The target is BPS1, a chloroplastic protein of Arabidopsis thaliana. Its site is a helical surface where leucines and a phenylalanine lie among polar and charged side chains.

Target sequence: ASSISKLVPKEKSDILTVSWMKQAMESLCETHNGIKTLITDLELPVSDWEDKWVDVYLDISVKLLDLCNAFSSELTRLNQGHLLLQFALHNLEANSPQNLSKAQSSLDSWKQHIVSKNPRIENCRAILSSLVQTLNLPKVKNSAKGKVLMRALYGVKVKTLYISGVFAAAFSGSSQNLMYLTVSNELPWAQSFMEVQNTMNAEIKNIFLSDGLTVLKELEAVASGVKKLYPAIQQGSIDPISLQPLKDSVTELSNGIDLVSKEVDCFFKILLSGRDTLLENLRSMGASTLQATSPKKAAGKNYRGF

Our starting binder is a nanobody: EVQLVESGGGLVQPGGSLRLSCAASGFTFSSYWMSWVRQAPGKGLEWVATIKQDGSEKDYAASVKGRFTISRDNAKKSLYLQMNSLRAEDTAVYYCARVPDWSGWFDYRGQGTLVTVSS

Predicted structure:
């Protein structure tokens, strides 16, 4: 319950920031590591798991890996746009008419780049919808350890789905990806989660109603700085002091994207490790591989390549 | 099919030098500006240097100016980066990039060559 409430930032304007996204992803990494540790500490043989839950876990983990791929793809796309900002700033500092023309061209390209749609982010709605359709708390009949594990996995799944929906909404610029999850009220944390969800969704919707170019605060700060600089570029005269706010916001955005990217990669690795651990346990029991979908494809170069 | 193949990366001590090469094929090399971009571990892409189609205009990021020299040989369809006075912060994967114009925005890049600067 208290870990869920920590998702609510002290300032409501901080919800759709890259800094907050880093913190949220860190929280997911910690939560999923906790599940890995719990599975290990319980020493629960896979044969004690309900058959349906193994299949559900493997399906969910593949879909979460797909979401991580989509998020990494968008973060890579935003990083690629950073080159245009670097090049523009270089030319603005040089401040000749030819250099200002080059800078304007780079900034125009950057604006077009950041508003373009990422098909992998657009596909996140389908992935999230599929995950919600399988969100339930299975009944555990014969194992106290199994009951503890199933309740923990359900809580992790709820938290993960909610945060992933917020990420998808932030990257797509559409509130259509926001989750309105209904959770089992027999769990002691259910009321606290519903209160957190309602509070955060209300604040996020308020941000979507604002009139910015983008909903990510750090990206909007850069966009605003660029907009303010255009009249000076057109006049052919750049005050060096006027460049510093844009330089600062570009640095802040770049650093934030790097940090979120690292946490998304961490989350991907935790998911893959947990999946590998389960598959290893099934193999030691003499069972054949349960899934035709290869973890190698989900862990392939798409996650590390530019 | 556009192909760009980087080579010449490796391990070097601080203060050392390396020369990177990029072999281009599948397009009219002499018609395009070319750039070097790099990516340090866990970081985003960083523009390093750009060179005009005929080699007459070169531009460098402030972090490498005076230490790195970009050049090209249009007859050999090759791009080069001479890196001198290397520092730990130069550690990165270096990419050869084709650019439609002078901007840092590329339409194709190679697989990269790793440069590690460490004592």
């Amino acid at each position: 319950a208290s870990s869920i409430s920590k998702l609510v930032p002290k300032e409501k304007s901080d919800i759709l920031t890259v800094s907050w996204m880093k913190q949220a992803m860190e929280s997911l990494c910690e939560t999923h590591n906790g599940i890995k540790t719990l599975i290990t500490d319980l020493e629960l043989p896979v044969s004690d798991w309900e058959d349906k839950w193994v299949d559900v876990y493997l399906d969910i983990s593949v879909k979460l890996l797909d979401l991580c791929n989509a998020f990494s793809s968008e973060l890579t796309r935003l990083n690629q746009g950073h080159l245009l900002l670097q090049f523009a700033l270089h030319n603005l500092e040089a401040n000749s008419p030819q250099n200002l023309s080059k800078a304007q061209s780079s900034l125009d390209s950057w604006k077009q780049h950041i508003v373009s749609k990422n098909p992998r982010i657009e596909n996140c709605r389908a992935i999230l919808s599929s995950l919600v359709q399988t969100l339930n708390l299975p009944k555990v009949k014969n194992s106290a350890k199994g009951k503890v594990l199933m309740r923990a996995l359900y809580g992790v799944k709820v938290k993960t789905l909610y945060i992933s929906g917020v990420f998808a909404a932030a990257f797509s610029g559409s509130s259509q990806n926001l989750m309105y999850l209904t959770v089992s009220n027999e769990l002691p944390w259910a009321q606290s989660f519903m209160e957190v969800q309602n509070t955060m969704n209300a604040e996020i919707k308020n941000i979507f109603l604002s009139d910015g170019l983008t909903v990510l605060k750090e990206l909007e700060a850069v966009a605003s700085g660029v907009k303010k600089l255009y009249p000076a570029i057109q006049q052919g005269s750049i005050d060096p002091i006027s460049l510093q706010p844009l330089k600062d916001s570009v640095t802040e955005l770049s650093n934030g994207i790097d940090l979120v990217s690292k946490e998304v990669d961490c989350f991907f690795k935790i998911l893959l490790s947990g999946r590998d651990t389960l598959l290893e346990n099934l193999r030691s029991m003499g069972a054949s591989t349960l899934q035709a979908t290869s973890p190698k494809k989900a862990a392939g170069k798409n996650y590390r390549g530019f | 099919e556009v192909q760009l193949v980087e080579s010449g990366g490796g391990l070097v001590q601080p203060g050392g030098s390396l020369r990177l090469s990029c072999a281009a094929s599948g397009f009219t090399f002499s018609s395009y500006w070319m750039s070097w971009v790099r990516q340090a571990p866990g970081k985003g892409l960083e523009w390093v240097a750009t060179i005009k189609q005929d080699g007459s205009e070169k531009d460098y990021a402030a972090s490498v100016k005076g230490r790195f020299t970009i050049s090209r040989d249009n007859a050999k369809k090759s791009l080069y980066l001479q890196m001198n006075s290397l520092r730990a912060e130069d550690t990165a994967v270096y990419y050869c990039a084709r650019v439609p114009d002078w901007s840092g925005w590329f339409d194709y890049r190679g697989q990269g060559t790793l440069v590690t600067v460490s004592s």

Every structure and binding outcome here comes from computation, and none from measurement. Swaps are always in the binder, and numbering is sequential along each chain, with no antibody scheme.

Would A61V/A62D/G104L bind more weakly than the starting design, or more strongly? The two framework alanines make no steady contact, while Gly104 in CDR3 grazes the target's Leu83 and Phe87. More weakly, the prediction says. Leu104 rests against target Phe87, and Asp62 lands near the target's Glu93. Repulsion between the acids or bulk in the loop could be responsible.

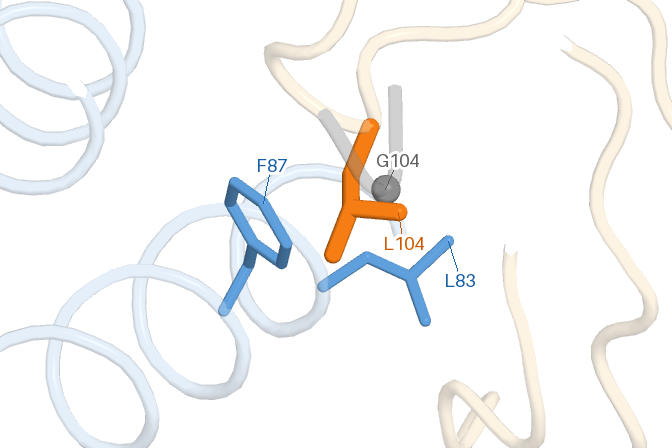
G104L beside target Leu83 and Phe87, with the old side chain gray, the new one orange and target residues blue. These views use one predicted model apiece and draw its polar contacts as dashes; the text follows the consensus of the predictions, so the two can differ.

Does D59S/A61V/V99G help or harm? Asp59 in CDR2 lies against the target's His90 and hydrogen-bonds to it, while Ala61 and CDR3's Val99 have no lasting partner. It harms predicted binding. None of the new residues holds the target, so losing the grip on His90 is the likeliest cause.

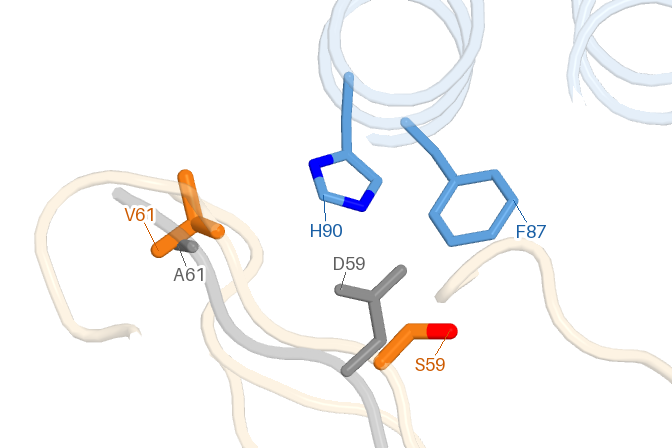
D59S and A61V with target Phe87 and His90.

Does S103L, at a CDR3 serine that only brushes target Phe87 and Ser106, change the binding? Yes, it is predicted to weaken. The pose shifts: the backbone of Leu103 bonds to target Ser105 and Ser109, but the binder's Trp47 and Trp102 both leave target Phe87, and Trp102 also leaves target Lys102. Binder Trp105 moves onto Phe87, apparently without making up the loss.

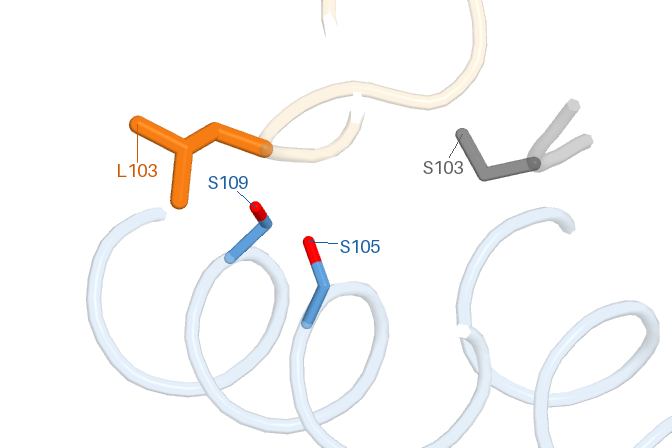
S103L with target Ser105 and Ser109, the old binder laid onto the new pose.

How does A61V/A62D/V99L, at three positions without steady contacts, compare with the start? It is expected to bind comparably, so the start remains the current lead. Asp62 again sits near target Glu93, and the other two stay uninvolved. The first design shares A61V/A62D, so suspicion there falls on Leu104, unless Leu99 is compensating here.

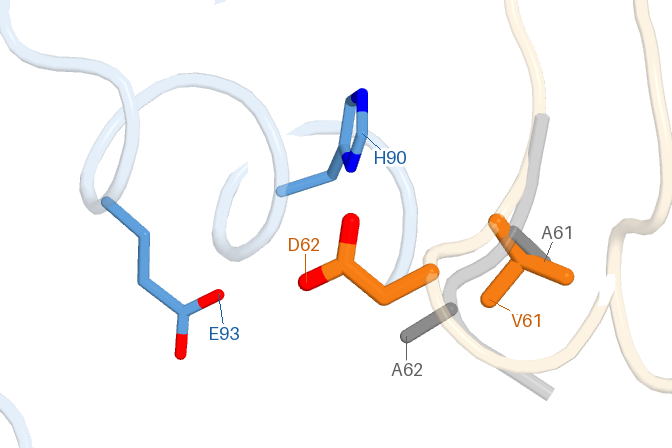
A62D and A61V with target His90 and Glu93.

How does E57Y/V99G/Y108S fare? Glu57 in CDR2 forms a salt bridge with the target's Lys102, and the two CDR3 residues have no firm contact. It fares slightly better in the prediction and becomes the current lead. Tyr57 hydrogen-bonds to the same lysine, while Gly99 and Ser108 add no contact. We cannot credit any one swap.

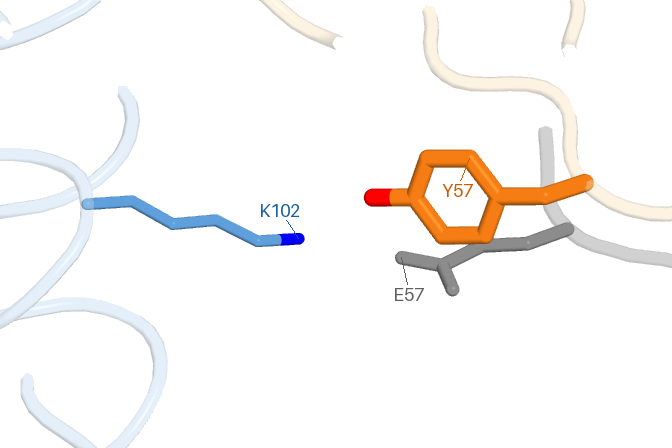
E57Y with target Lys102.

Would S35H/Y57E/A61V/G99A/S108Y bind more weakly than this lead, or more strongly? Of the residues replaced, only Tyr57 engages the target, through its bond to Lys102. More strongly, by prediction, and we carry all five swaps forward. Glu57 restores the salt bridge, while the others, including His35 in CDR1, make no steady contact. The start has that bridge too, so the gain may involve indirect effects of His35, Val61 or Ala99 on the binder's shape.

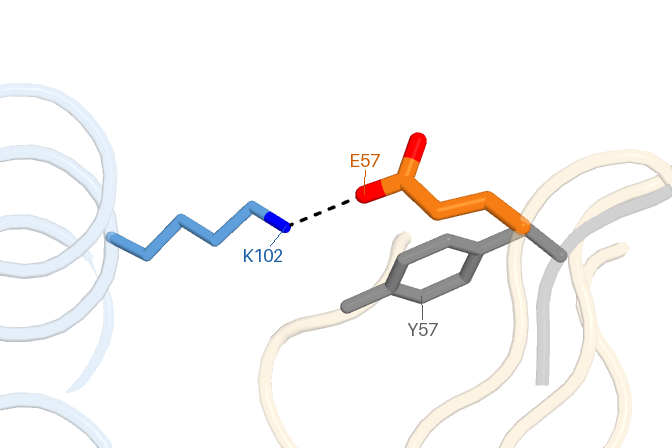
Y57E with target Lys102.

Is E57Y/W102D a help or a hindrance? Glu57 pairs with target Lys102, and Trp102 in CDR3 lies across target Phe87, Lys102 and Ser105. A slight hindrance to modelled binding. Asp102 takes over the salt bridge, Tyr57 hardly reaches the lysine, and binder Leu45 loses a backbone bond to target Asn79. A relocated charge pair probably cannot replace an aromatic ring against Phe87.

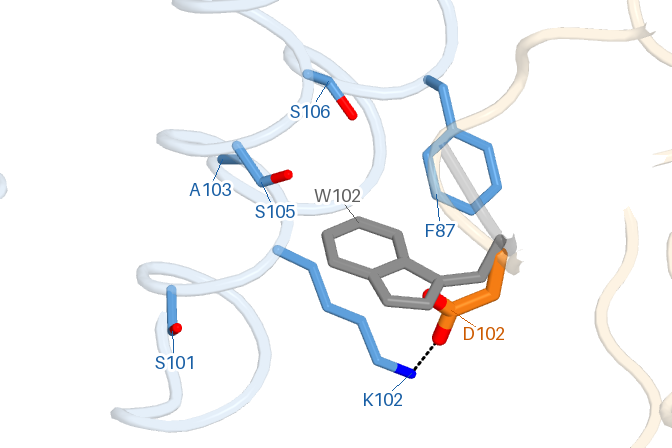
W102D with target residues including Phe87, Lys102 and Ser105.

Does A99G/S103Q alter the binder's hold? Ala99 has no steady partner, while Ser103 now rests on target Ser106 and makes a backbone hydrogen bond to it. Yes, the predicted hold is slightly stronger, and this becomes the current lead. Gln103 touches and bonds to that serine and also reaches target Leu84. Its length may help, although Gly99, still without contacts, could affect the loop.

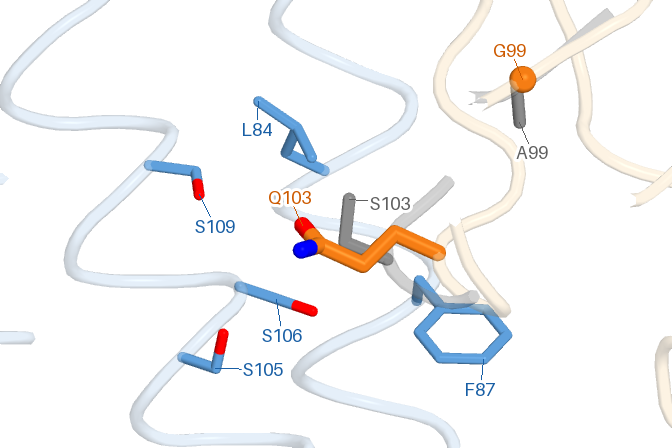
S103Q and A99G with target residues including Leu84 and Ser106.

After K52N/W102Y/Q103S, how does the binder compare? Lys52 in CDR2 has no regular contact, Trp102 leans on target Phe87 and Lys102, and Gln103 meets target Leu84 and Ser106. Computed binding is about equal, and the lead stands. Tyr102 keeps both of the tryptophan's partners, suggesting that another aromatic ring can serve. Ser103 only skims the surface, while binder Leu45 settles against target Asn79.

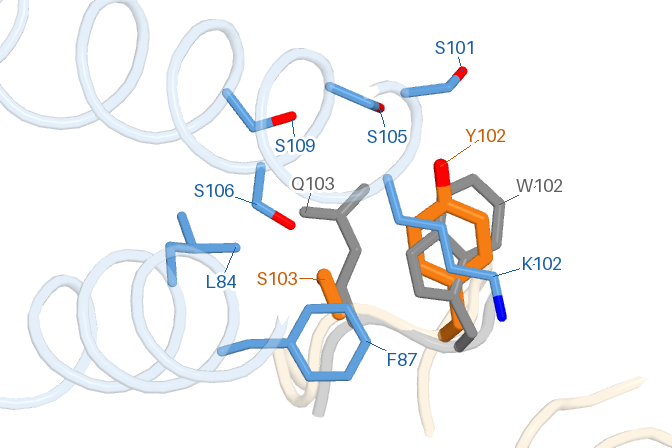
Q103S and W102Y with target residues including Leu84, Phe87, Lys102 and Ser106.

What becomes of Q103S/G104A? Gln103 holds target Leu84 and Ser106, and Gly104 just reaches target Leu83. It is predicted to do slightly better and becomes the current lead. Ser103 now sits against target Phe87, with Ala104 lightly touching Leu83 and Phe87. Alanine allows fewer backbone shapes than glycine and may steady the loop, though it is not tested alone.

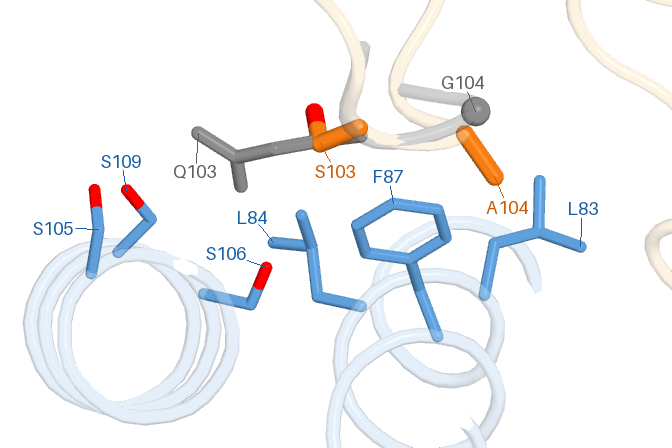
Q103S and G104A with target residues including Leu83, Leu84, Phe87 and Ser106.

Would W105T weaken binding or strengthen it? This CDR3 tryptophan spans the target's Gln80, Leu84 and His113. It weakens predicted binding greatly. Thr105 keeps only Leu84, binder Phe106 loses its packing and backbone bond with target Gln80, and binder Leu45 loses its bond to target Asn79. This lone swap suggests that the broad ring both covers the target and positions other contacts.

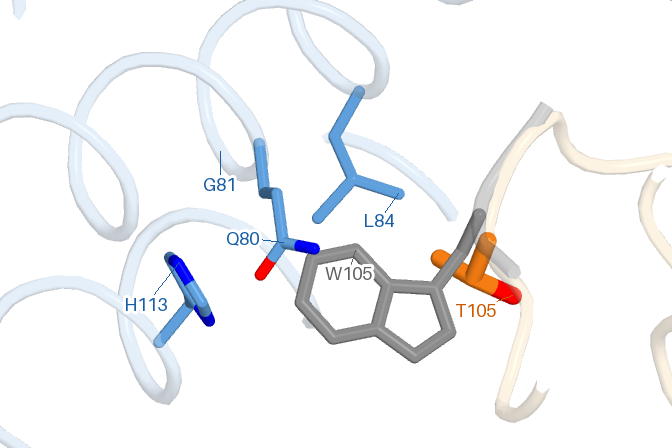
W105T with target Gln80, Gly81, Leu84 and His113.

Does K52N/D101Y/A104G help or harm? Neither Lys52 nor CDR3's Asp101 holds the target, and Ala104 grazes target Leu83 and Phe87. It harms computed binding severely. Asn52 and Tyr101 find no partner, and Gly104 makes only glancing contact, so the contacts do not explain the drop. A change in the loop's preferred shape is one possibility.

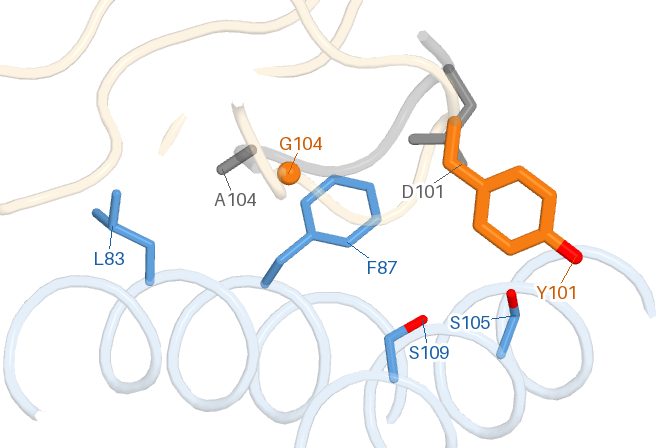
A104G and D101Y with target Leu83, Phe87, Ser105 and Ser109.

Does S103K/A104W make a difference? Ser103 rests on target Phe87, which Ala104 brushes along with Leu83. Yes, binding is expected to be weaker. Lys103 meets target Leu84 and bonds to Ser105 and Ser109, while Trp104 covers target Gln86, Phe87 and His90. But the binder's Val37, Trp47 and Glu57 lose their respective contacts with target Leu83, Phe87 and Lys102. The bulky newcomers seem to displace more useful interactions than they supply.

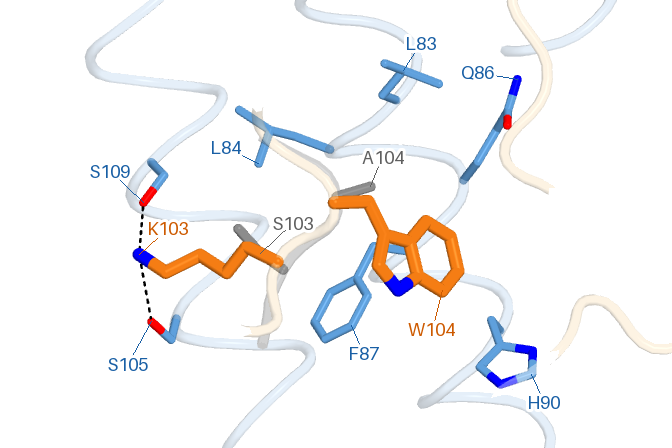
S103K and A104W with target residues including Leu84, Gln86, Phe87 and His90.

How does K52N/G99S/A104G fare against the current lead? Of these binder residues only Ala104 touches the target, and lightly. It fares worse in the prediction. The new residues gain no firm contact, binder Ser103 leaves target Phe87, and binder Trp105 and Phe106 lose interactions with target Gln80. This fits a role for Ala104 in organizing the loop, although the other swaps may contribute.

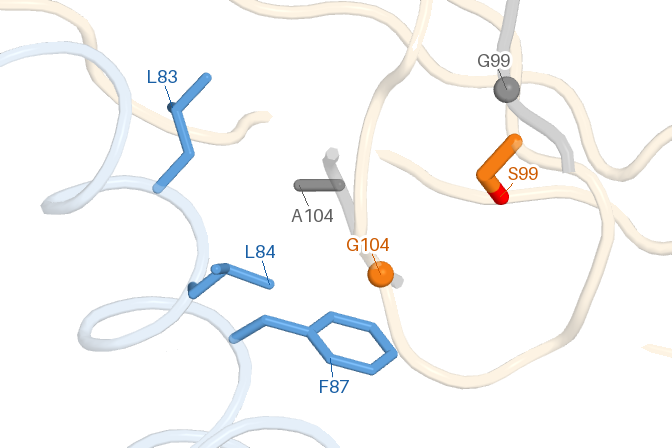
A104G and G99S with target Leu83, Leu84 and Phe87.

The best design is therefore the one reached through Q103S/G104A. It differs from the start by S35H/A61V/V99G/G104A and is predicted to bind far better, with a confidently modelled interface. None of those four residues makes firm target contact, so their benefit is probably indirect.

Final sequence: EVQLVESGGGLVQPGGSLRLSCAASGFTFSSYWMHWVRQAPGKGLEWVATIKQDGSEKDYVASVKGRFTISRDNAKKSLYLQMNSLRAEDTAVYYCARGPDWSAWFDYRGQGTLVTVSS

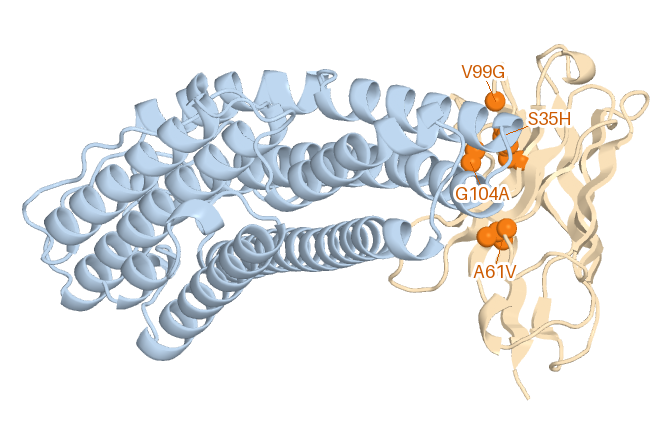
The final complex, with the target pale blue, the binder pale orange and side chains that differ from the start as orange spheres.

What, then, does this target want? The predictions favor hydrophobic cover for its Leu83, Leu84 and Phe87, supplied by the binder's framework Val37, Leu45 and Trp47 and by the CDR3 aromatics. Trp105 has the clearest support, Phe106 lies against target Gln80 and Leu83, and binder position 102 seems to accept tryptophan or tyrosine. Around this patch, they favor binder Glu57 facing target Lys102, binder Asp59 facing target His90, and framework backbone bonds to target Asn79, Gln86 and Asp258.

Between the CDR3 rings, the predictions lean toward small residues, serine at 103 and alanine at 104, with glutamine also tolerated at 103. They disfavor threonine at 105 and leucine at 103. Less certainly, since the evidence comes from combined swaps, they disfavor bulk at 104, aspartate at 102 and serine at 59.